# Designing an antibody Fv against a plant cyclic phosphodiesterase, edit by edit

The target is a cyclic phosphodiesterase from flowering plants (Mesangiospermae), and the sequence below may be one domain of it. Enzymes of this kind open cyclic phosphates. The binder is an antibody Fv, a VH paired with a VL.

Target: MADQEDVYSVWALPPPEVSDRIKALTATLRSEFGGPQFDPHITVVGAIRLTRESATRYLRTASESLSPYAARVAAVARGFFYQCVYLLIEPTPEVLEAGAHCSKHFGYEAPTPYMPHLSLLYGDLTEEEKEKARKRVEELDAGLVGLAFKVSSIGLFKTDTEDKSLKSWEKIEICDLK

Starting design: VH: QVQLQQSGPGLVKPSGTLSLTCAVSGALIDAFQQYSWVRQSPGRGLEWIGGIRGGGTAYYSPSLKSRVTMSVDQPKNQFSLHLTSVTAADTAVYYCARSDLHSEYWGQGTLVTVSS VL: DIQLTQSPSSLSVSVGDRVTITCRASQAIKMELAWYQQKPGKAPKLLLYAVDILLSGVPSRFSGSGSGTDFTLTISSLQPEDFATYYCQHYGKVHFFGGGTKVEIK

Structure prediction before any mutation:
Amino acid sequence: MADQEDVYSVWALPPPEVSDRIKALTATLRSEFGGPQFDPHITVVGAIRLTRESATRYLRTASESLSPYAARVAAVARGFFYQCVYLLIEPTPEVLEAGAHCSKHFGYEAPTPYMPHLSLLYGDLTEEEKEKARKRVEELDAGLVGLAFKVSSIGLFKTDTEDKSLKSWEKIEICDLK
Amino acid sequence: QVQLQQSGPGLVKPSGTLSLTCAVSGALIDAFQQYSWVRQSPGRGLEWIGGIRGGGTAYYSPSLKSRVTMSVDQPKNQFSLHLTSVTAADTAVYYCARSDLHSEYWGQGTLVTVSS
Amino acid sequence: DIQLTQSPSSLSVSVGDRVTITCRASQAIKMELAWYQQKPGKAPKLLLYAVDILLSGVPSRFSGSGSGTDFTLTISSLQPEDFATYYCQHYGKVHFFGGGTKVEIK
């Protein structure tokens, strides 16, 4: 029982006012294009299979040695397949180091070179529909590109890799950065 | 880093079944990427065989659809190709591939020869 | 089924040349058009998708354009590492590849 493994992810979280701003945007996008509901986040550790005990311990130790850091939206972009539209986060040394720091604490080797991003829309969309959604983001919130904010917390989430609806995704613990 | 390691027999008898497996390391198989098989032969060049998109929906090449099955084994973090009733025309190098948000990764390729 | 016809089938060029490769579809397609590079003995490498979007790490000398049935890959100033075979691909629900264009050193 105590050694059951599940799939977890670690997310850097925007501050509440940025999160609420993005939630309003993603709700409008879902109403127009479909797709599942999810909370705004920047993944710092992707899906990894761990026990809950280990995952919570690693989260706490990672948060104790990571300071709050600045993030900046560089662009609104389209992605491959199900990951339709996202905010590219400027890959400053600070942002990249935060990702590397969390990965080291979790024993996680990133599958691809880290590209910090905040997803806005998932779905089975054509490339034409993705471009319409990308342009719609710019119409709905023209100030989003260039937006800067402070990451002051990271969270551990249980993220079922088979659940395209994202309904089974569960917040486990949020830790403030020091 | 994502690595795709292919395995399976390189020789298959006519009318037999070609079976290949692609093991994924460095990432878990999940609903957000596409997993594909492609083959290449001197006579037909590159040919897409099929793909599994997020949520497990599979799409197959119309010319192969009646003979092909693809599957995902999430506990083993693998995906597989089965092609039945093979002939010499199925001799090719077979590749598996994984498409991520802004990247695509390919296996090393497996030469499969259909011969008596 | 969609058939993709590439032209030319091969070309001989020098470093620094502007290279243009065309891909013609048997019927109109929308934005699901990709370009791949393949070197001998290696797996294909995706360069562009959605007609004109470069993958991360692909040099800016590569560009794509086109609509309807006619699509183009351009290499603005060919480099030594660009000698390869190039394939176009339509990636709707089912995918189709072009026959390839071999770019060779003159």

Numbering simply counts along each chain as shown; it is not an antibody numbering scheme.

The site has three characters. Its middle is aromatic and greasy: target F80, F81 and Y82, with V7 and I48 to one side and Y86, M115 and H117 nearby. One edge is acidic, with D124, E127 and E128. The other is a mixed loop, T161 to K164. In the starting design, VH covers the middle and the loop, while VL sits mostly over F80 and the acidic edge.

All structures here are computed, not measured, and the binding effects, however plausible, are only predictions. Each mutant is compared with the current lead, the best design so far.

## 1. VH A31W with VL E32H

In the starting design, VH A31 pairs backbone to backbone with target T161 and rests against K164. VL E32 hydrogen-bonds to the backbone of E127 and lies against that residue. The double mutant ranks about level with the start, which remains the current lead. W31 spreads over T161, E162, D163 and K164 but loses the backbone pairing; H32 touches T126 and E127 without the hydrogen bond. Wider contact may be offsetting lost polar bonds.

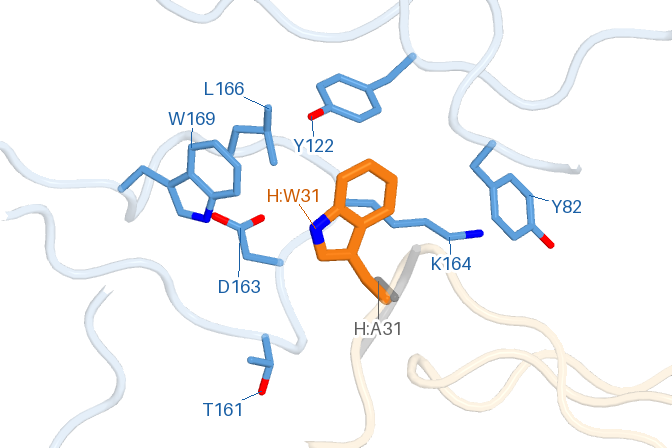
Close-up of VH A31W, with the old side chain gray, the new one orange, and target residues Y82, Y122, T161, D163, K164, L166 and W169 blue. Only one of the repeated predictions is pictured each time, with dashes for its possible hydrogen bonds; the discussion ignores those that don't recur across predictions.

## 2. VH D100E

VH D100 makes only slight contact with target F80 and T112. With glutamate there instead, predicted affinity is essentially unchanged, and the current lead stays. E100 grazes the same two residues. The edit keeps the negative charge and adds little length, so a small effect is unsurprising.

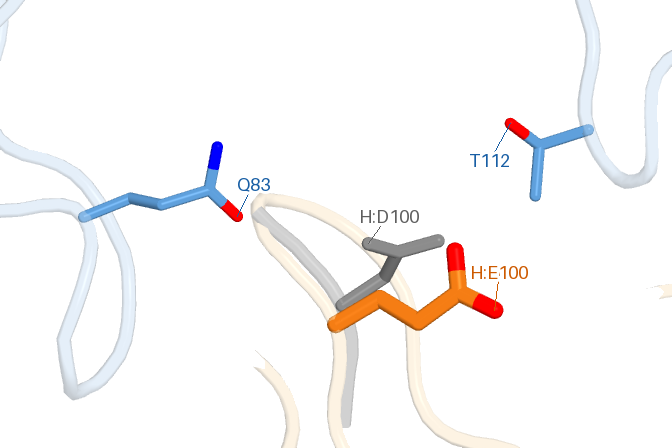
Close-up of VH D100E, with target residues Q83 and T112.

## 3. VH G26Y with VL Y49Q

VH G26 lightly touches target E109, A110 and P111, while VL Y49 lies against F80. By the model, this mutant is neither more nor less likely to bind, and it is not carried forward. Y26 now sits against E109, and Q49 still reaches F80. A gain from the larger side chain at 26 could be hiding a cost from losing the aromatic ring at 49, but the pair cannot show that.

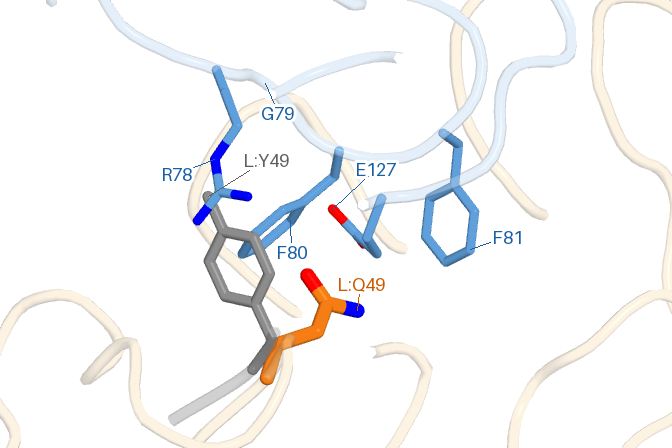
Close-up of VL Y49Q, with target residues R78, G79, F80, F81 and E127.

## 4. VH S103Y with VL E32Y

VH S103 brushes target F80 and T112; VL E32 holds the backbone of E127, as before. The modelled interface deteriorates badly, and the current lead is kept. Neither new tyrosine is placed reliably, so there are no contacts from which to explain the drop. Two bulky rings may be hard to accommodate, but which edit does the harm stays open.

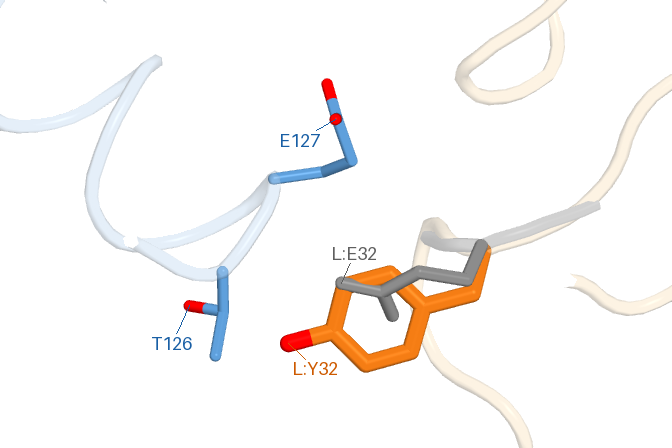
Close-up of VL E32Y, with target residues T126 and E127.

## 5. VH A31V

This returns to VH A31, with its backbone pairing to target T161 and its contact with K164. The valine mutant ranks higher and becomes the current lead. V31 keeps the pairing, still touches K164 and adds E162. A modestly larger nonpolar side chain probably gains contact here without costing the backbone bond, which the tryptophan mutant lacked.

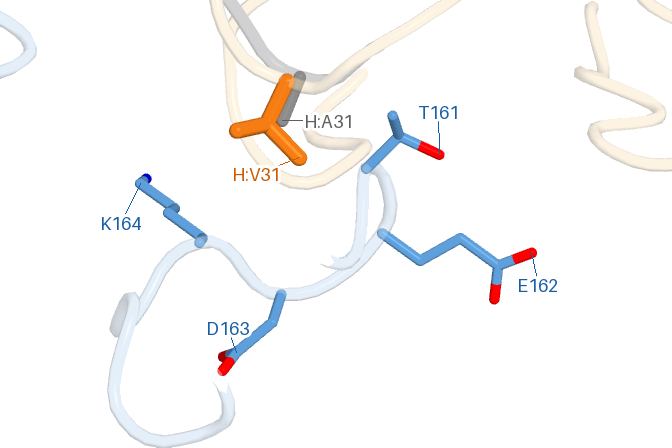
Close-up of VH A31V, with target residues T161, E162, D163 and K164.

## 6. VH R53F

VH R53 lies close to target D124 but hardly touches it. Replacing it with phenylalanine gives a mutant that ranks lower, so V31 alone stays in the lead. F53 merely grazes F81. Elsewhere V31 gains D163, but VH H102 loses a hydrogen bond to Y86 and VL K30 loses packing against E128. Removing a positive charge beside an acidic residue is a likely part of the cost.

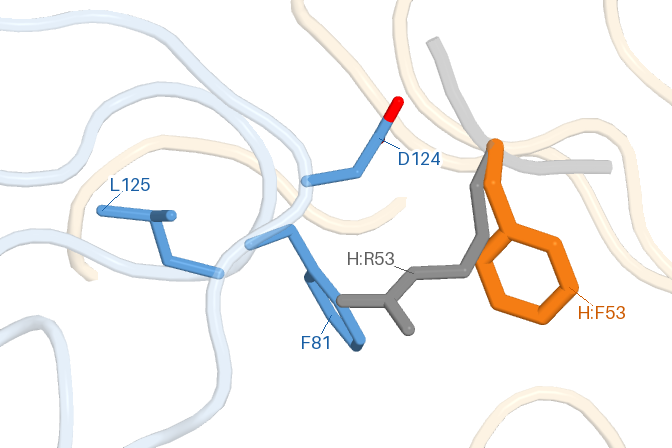
Close-up of VH R53F, with target residues F81, D124 and L125.

## 7. VH G55D

VH G55 makes slight contact with target K164. Adding an aspartate side chain leaves predicted affinity about where it was, and the edit is dropped. D55 grazes both K164 and E162, V31 gains D163, and VH R53 ends up near K164, a like charge. The attraction between D55 and K164 may be cancelled by repulsion elsewhere.

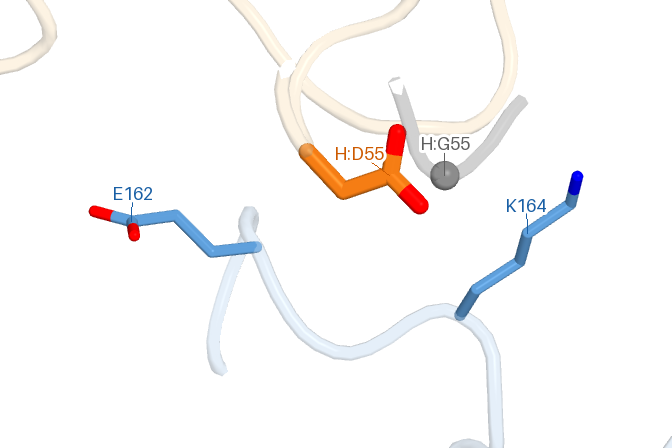
Close-up of VH G55D, with the old binder laid onto the new pose and target residues E162 and K164.

## 8. VH Q34H with VL Y49W

VH Q34 sits against target F81, and VL Y49 against F80. The double mutant is more likely to bind, by the model, and both edits join A31V in the current lead. H34 stays on F81, whereas W49 now covers R78, G79, F80 and E127. VL L55 also reaches F80 and V31 reaches D163, though VH S99 leaves F80, H102 loses its hydrogen bond to Y86, and K30 loses packing on E128. The larger aromatic surface at 49 is a plausible source of the gain, but the two edits are not separated.

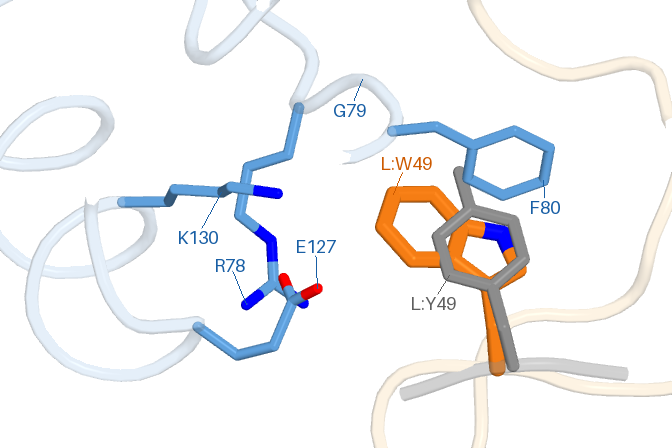
Close-up of VL Y49W, with target residues R78, G79, F80, E127 and K130.

## 9. VH Y105W

VH Y105 rests on target T112. Swapping in tryptophan makes no clear difference to the ranking, and the lead is unchanged. W105 rests on T112 as well. One aromatic ring replaces another over the same single residue, which fits the flat result.

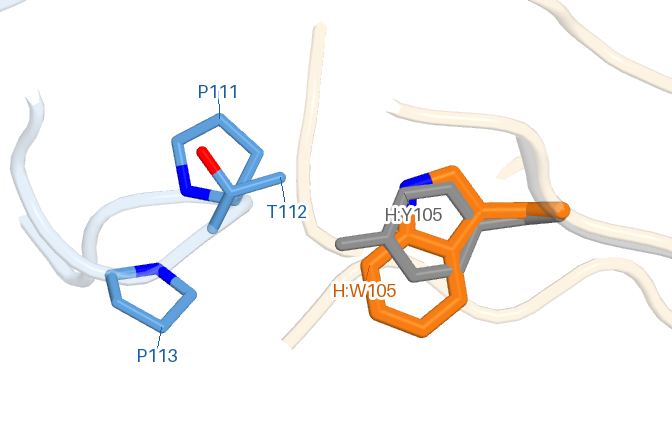
Close-up of VH Y105W, with target residues P111, T112 and P113.

## 10. VH G56D

VH G56 has no steady contact with the target. With aspartate in its place, predicted affinity is higher, and G56D is carried forward. D56 itself only grazes K164. VL K93 gains a salt bridge with D124, while VH V2 and A27 let go of P111 and Y105 lets go of T112. A negative charge near K164 should be favorable, but such slight contact explains the gain only in part.

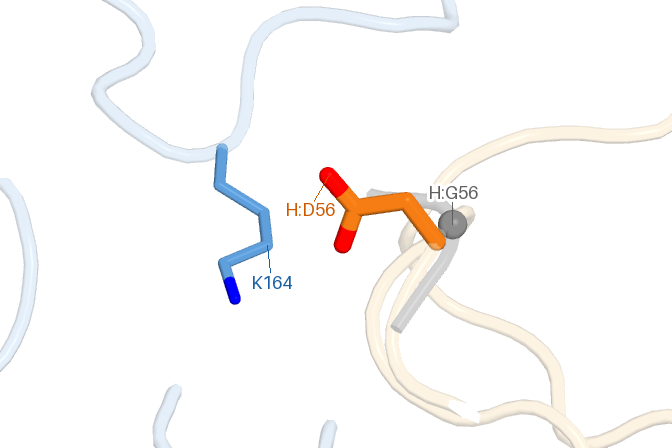
Close-up of VH G56D, with target residue K164.

## 11. VH S99G

In the current lead, VH S99 sits against target F81. The glycine mutant is less likely to bind, by the model, and is set aside. G99 barely reaches F81, and VH R53 loses its own contact there. Glycine has no side chain to cover the ring, which probably accounts for some of the loss.

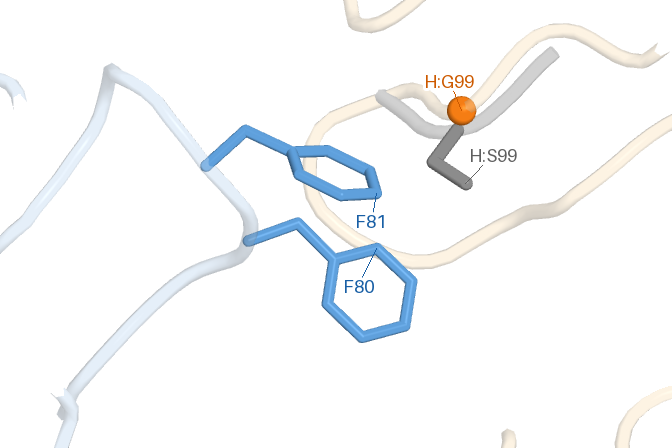
Close-up of VH S99G, with target residues F80 and F81.

## 12. VL K30G

VL K30 forms a salt bridge with target E128. Cutting it back to glycine leaves the modelled interface about as good as before, and the lead stands. G30 has no steady contact, VL M31 comes off E127, and the K93 bridge to D124 disappears. The contacts alone would suggest a cost, so they do not explain this result.

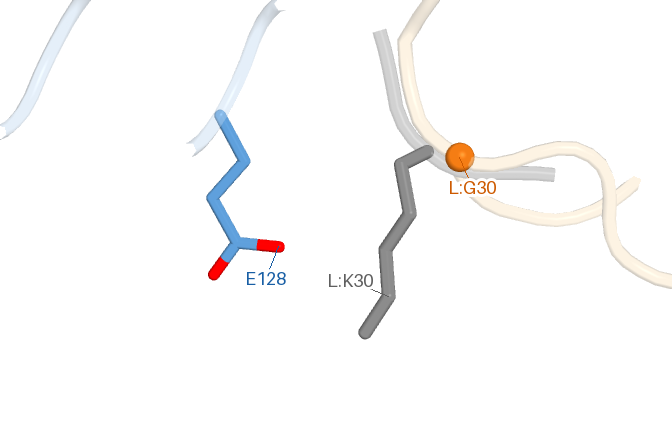
Close-up of VL K30G, with target residue E128.

## 13. VH D30N

VH D30 lies against target T161. The asparagine mutant ranks on a par with the current lead and is not adopted. N30 keeps the T161 contact, and VH I29 adds a backbone hydrogen bond to the same residue. The two side chains are close in size, and the negative charge seems to matter little here.

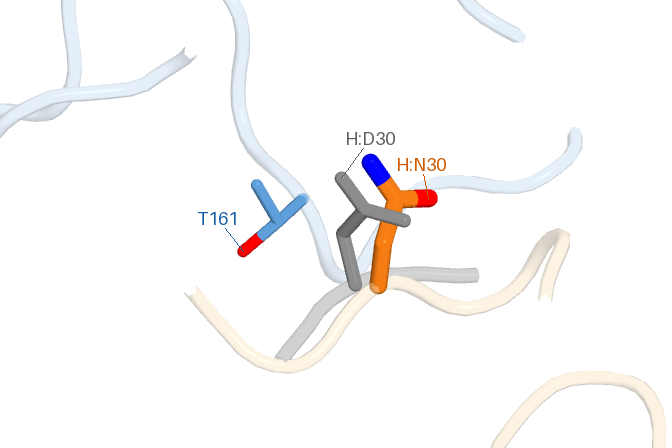
Close-up of VH D30N, with target residue T161.

## 14. VH L101M with VL W49Y

VH L101 pairs backbone to backbone with target F80, makes a backbone hydrogen bond to Q83, and packs among Q83, Y86, M115 and H117. VL W49 covers R78, G79, F80 and E127. With both edits in place, predicted affinity is lower, and the lead holds. M101 keeps all but the Q83 hydrogen bond, while Y49 touches only F80, and L55 leaves F80. V2 and A27 regain P111, and S99 regains F80, evidently without making up the difference. The smaller ring at 49 may contribute, but the pair does not isolate it.

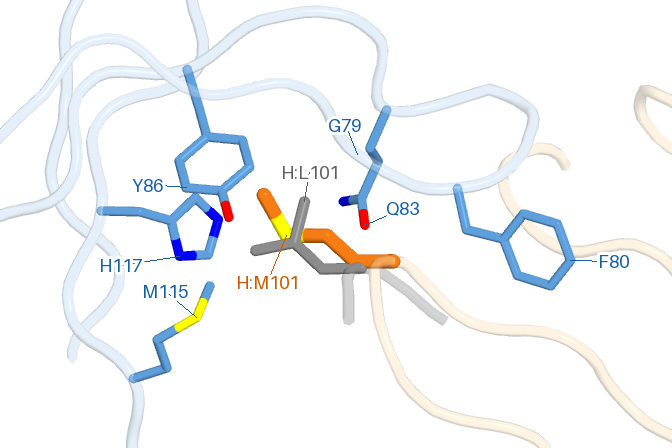
Close-up of VH L101M, with target residues G79, F80, Q83, Y86, M115 and H117.

## 15. VH L28N

VH L28 nestles against target V7, A47 and I48. The modelled interface deteriorates with asparagine there, and the edit is rejected. N28 hydrogen-bonds to the backbone of A47 but no longer packs on V7 or I48, and the K93 bridge to D124 is lost. A polar side chain is a poor match for this nonpolar patch, and one new hydrogen bond does not seem to compensate.

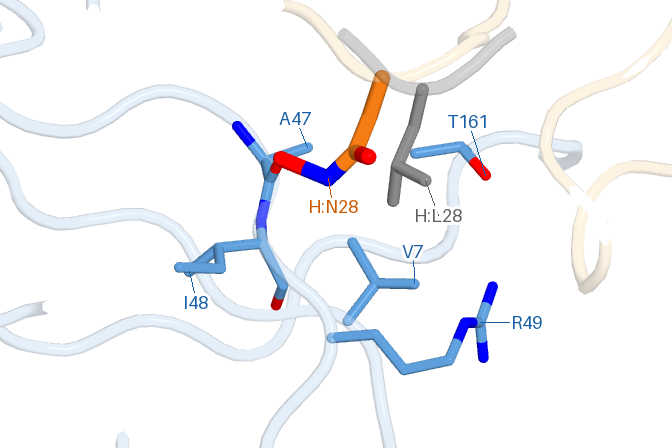
Close-up of VH L28N, with target residues V7, A47, I48, R49 and T161.

## The best design

The best design is the lead from trial 10, carrying VH A31V, Q34H and G56D with VL Y49W. It ranks far higher than the start, and its interface is modelled with confidence, though binding remains a prediction.

Final design: VH: QVQLQQSGPGLVKPSGTLSLTCAVSGALIDVFQHYSWVRQSPGRGLEWIGGIRGGDTAYYSPSLKSRVTMSVDQPKNQFSLHLTSVTAADTAVYYCARSDLHSEYWGQGTLVTVSS VL: DIQLTQSPSSLSVSVGDRVTITCRASQAIKMELAWYQQKPGKAPKLLLWAVDILLSGVPSRFSGSGSGTDFTLTISSLQPEDFATYYCQHYGKVHFFGGGTKVEIK

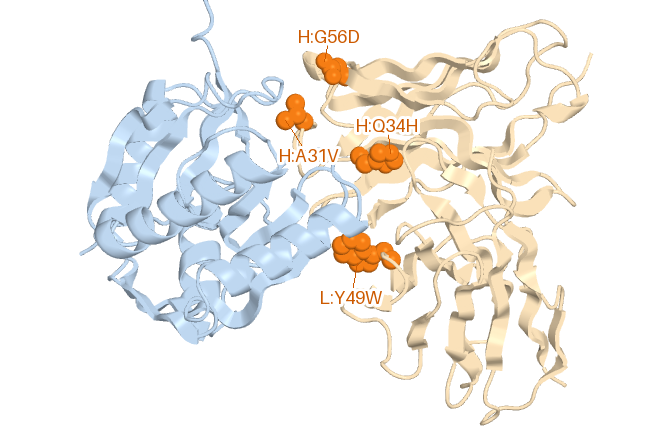
The whole final complex, with the target pale blue, the binder pale orange, and the side chains that differ from the start as orange spheres.

## What this target wants from a binder

The predictions favor nonpolar and aromatic cover over the middle of the site. VH 28 should stay greasy against target V7 and I48, and VH 99 needs at least a small side chain against F81. VL 49 seems to favor tryptophan over F80 and its neighbors, though it was only ever changed alongside another residue. VH L101 is well placed among Y86, M115 and H117, but methionine there was never tested alone.

Along the T161 to K164 loop, a compact nonpolar residue at VH 31 that keeps the backbone pairing is favored. Charge should complement the target: arginine at VH 53 near D124, and aspartate at VH 56 near K164. Not every charge pays, since VH 55 gains nothing from aspartate and VL K30 appears dispensable despite its salt bridge.

VH 30, 100 and 105 tolerate close substitutes. The things to avoid are a polar residue at VH 28, glycine at VH 99, phenylalanine at VH 53, and the tyrosine pair at VH 103 and VL 32, where the culprit remains unknown.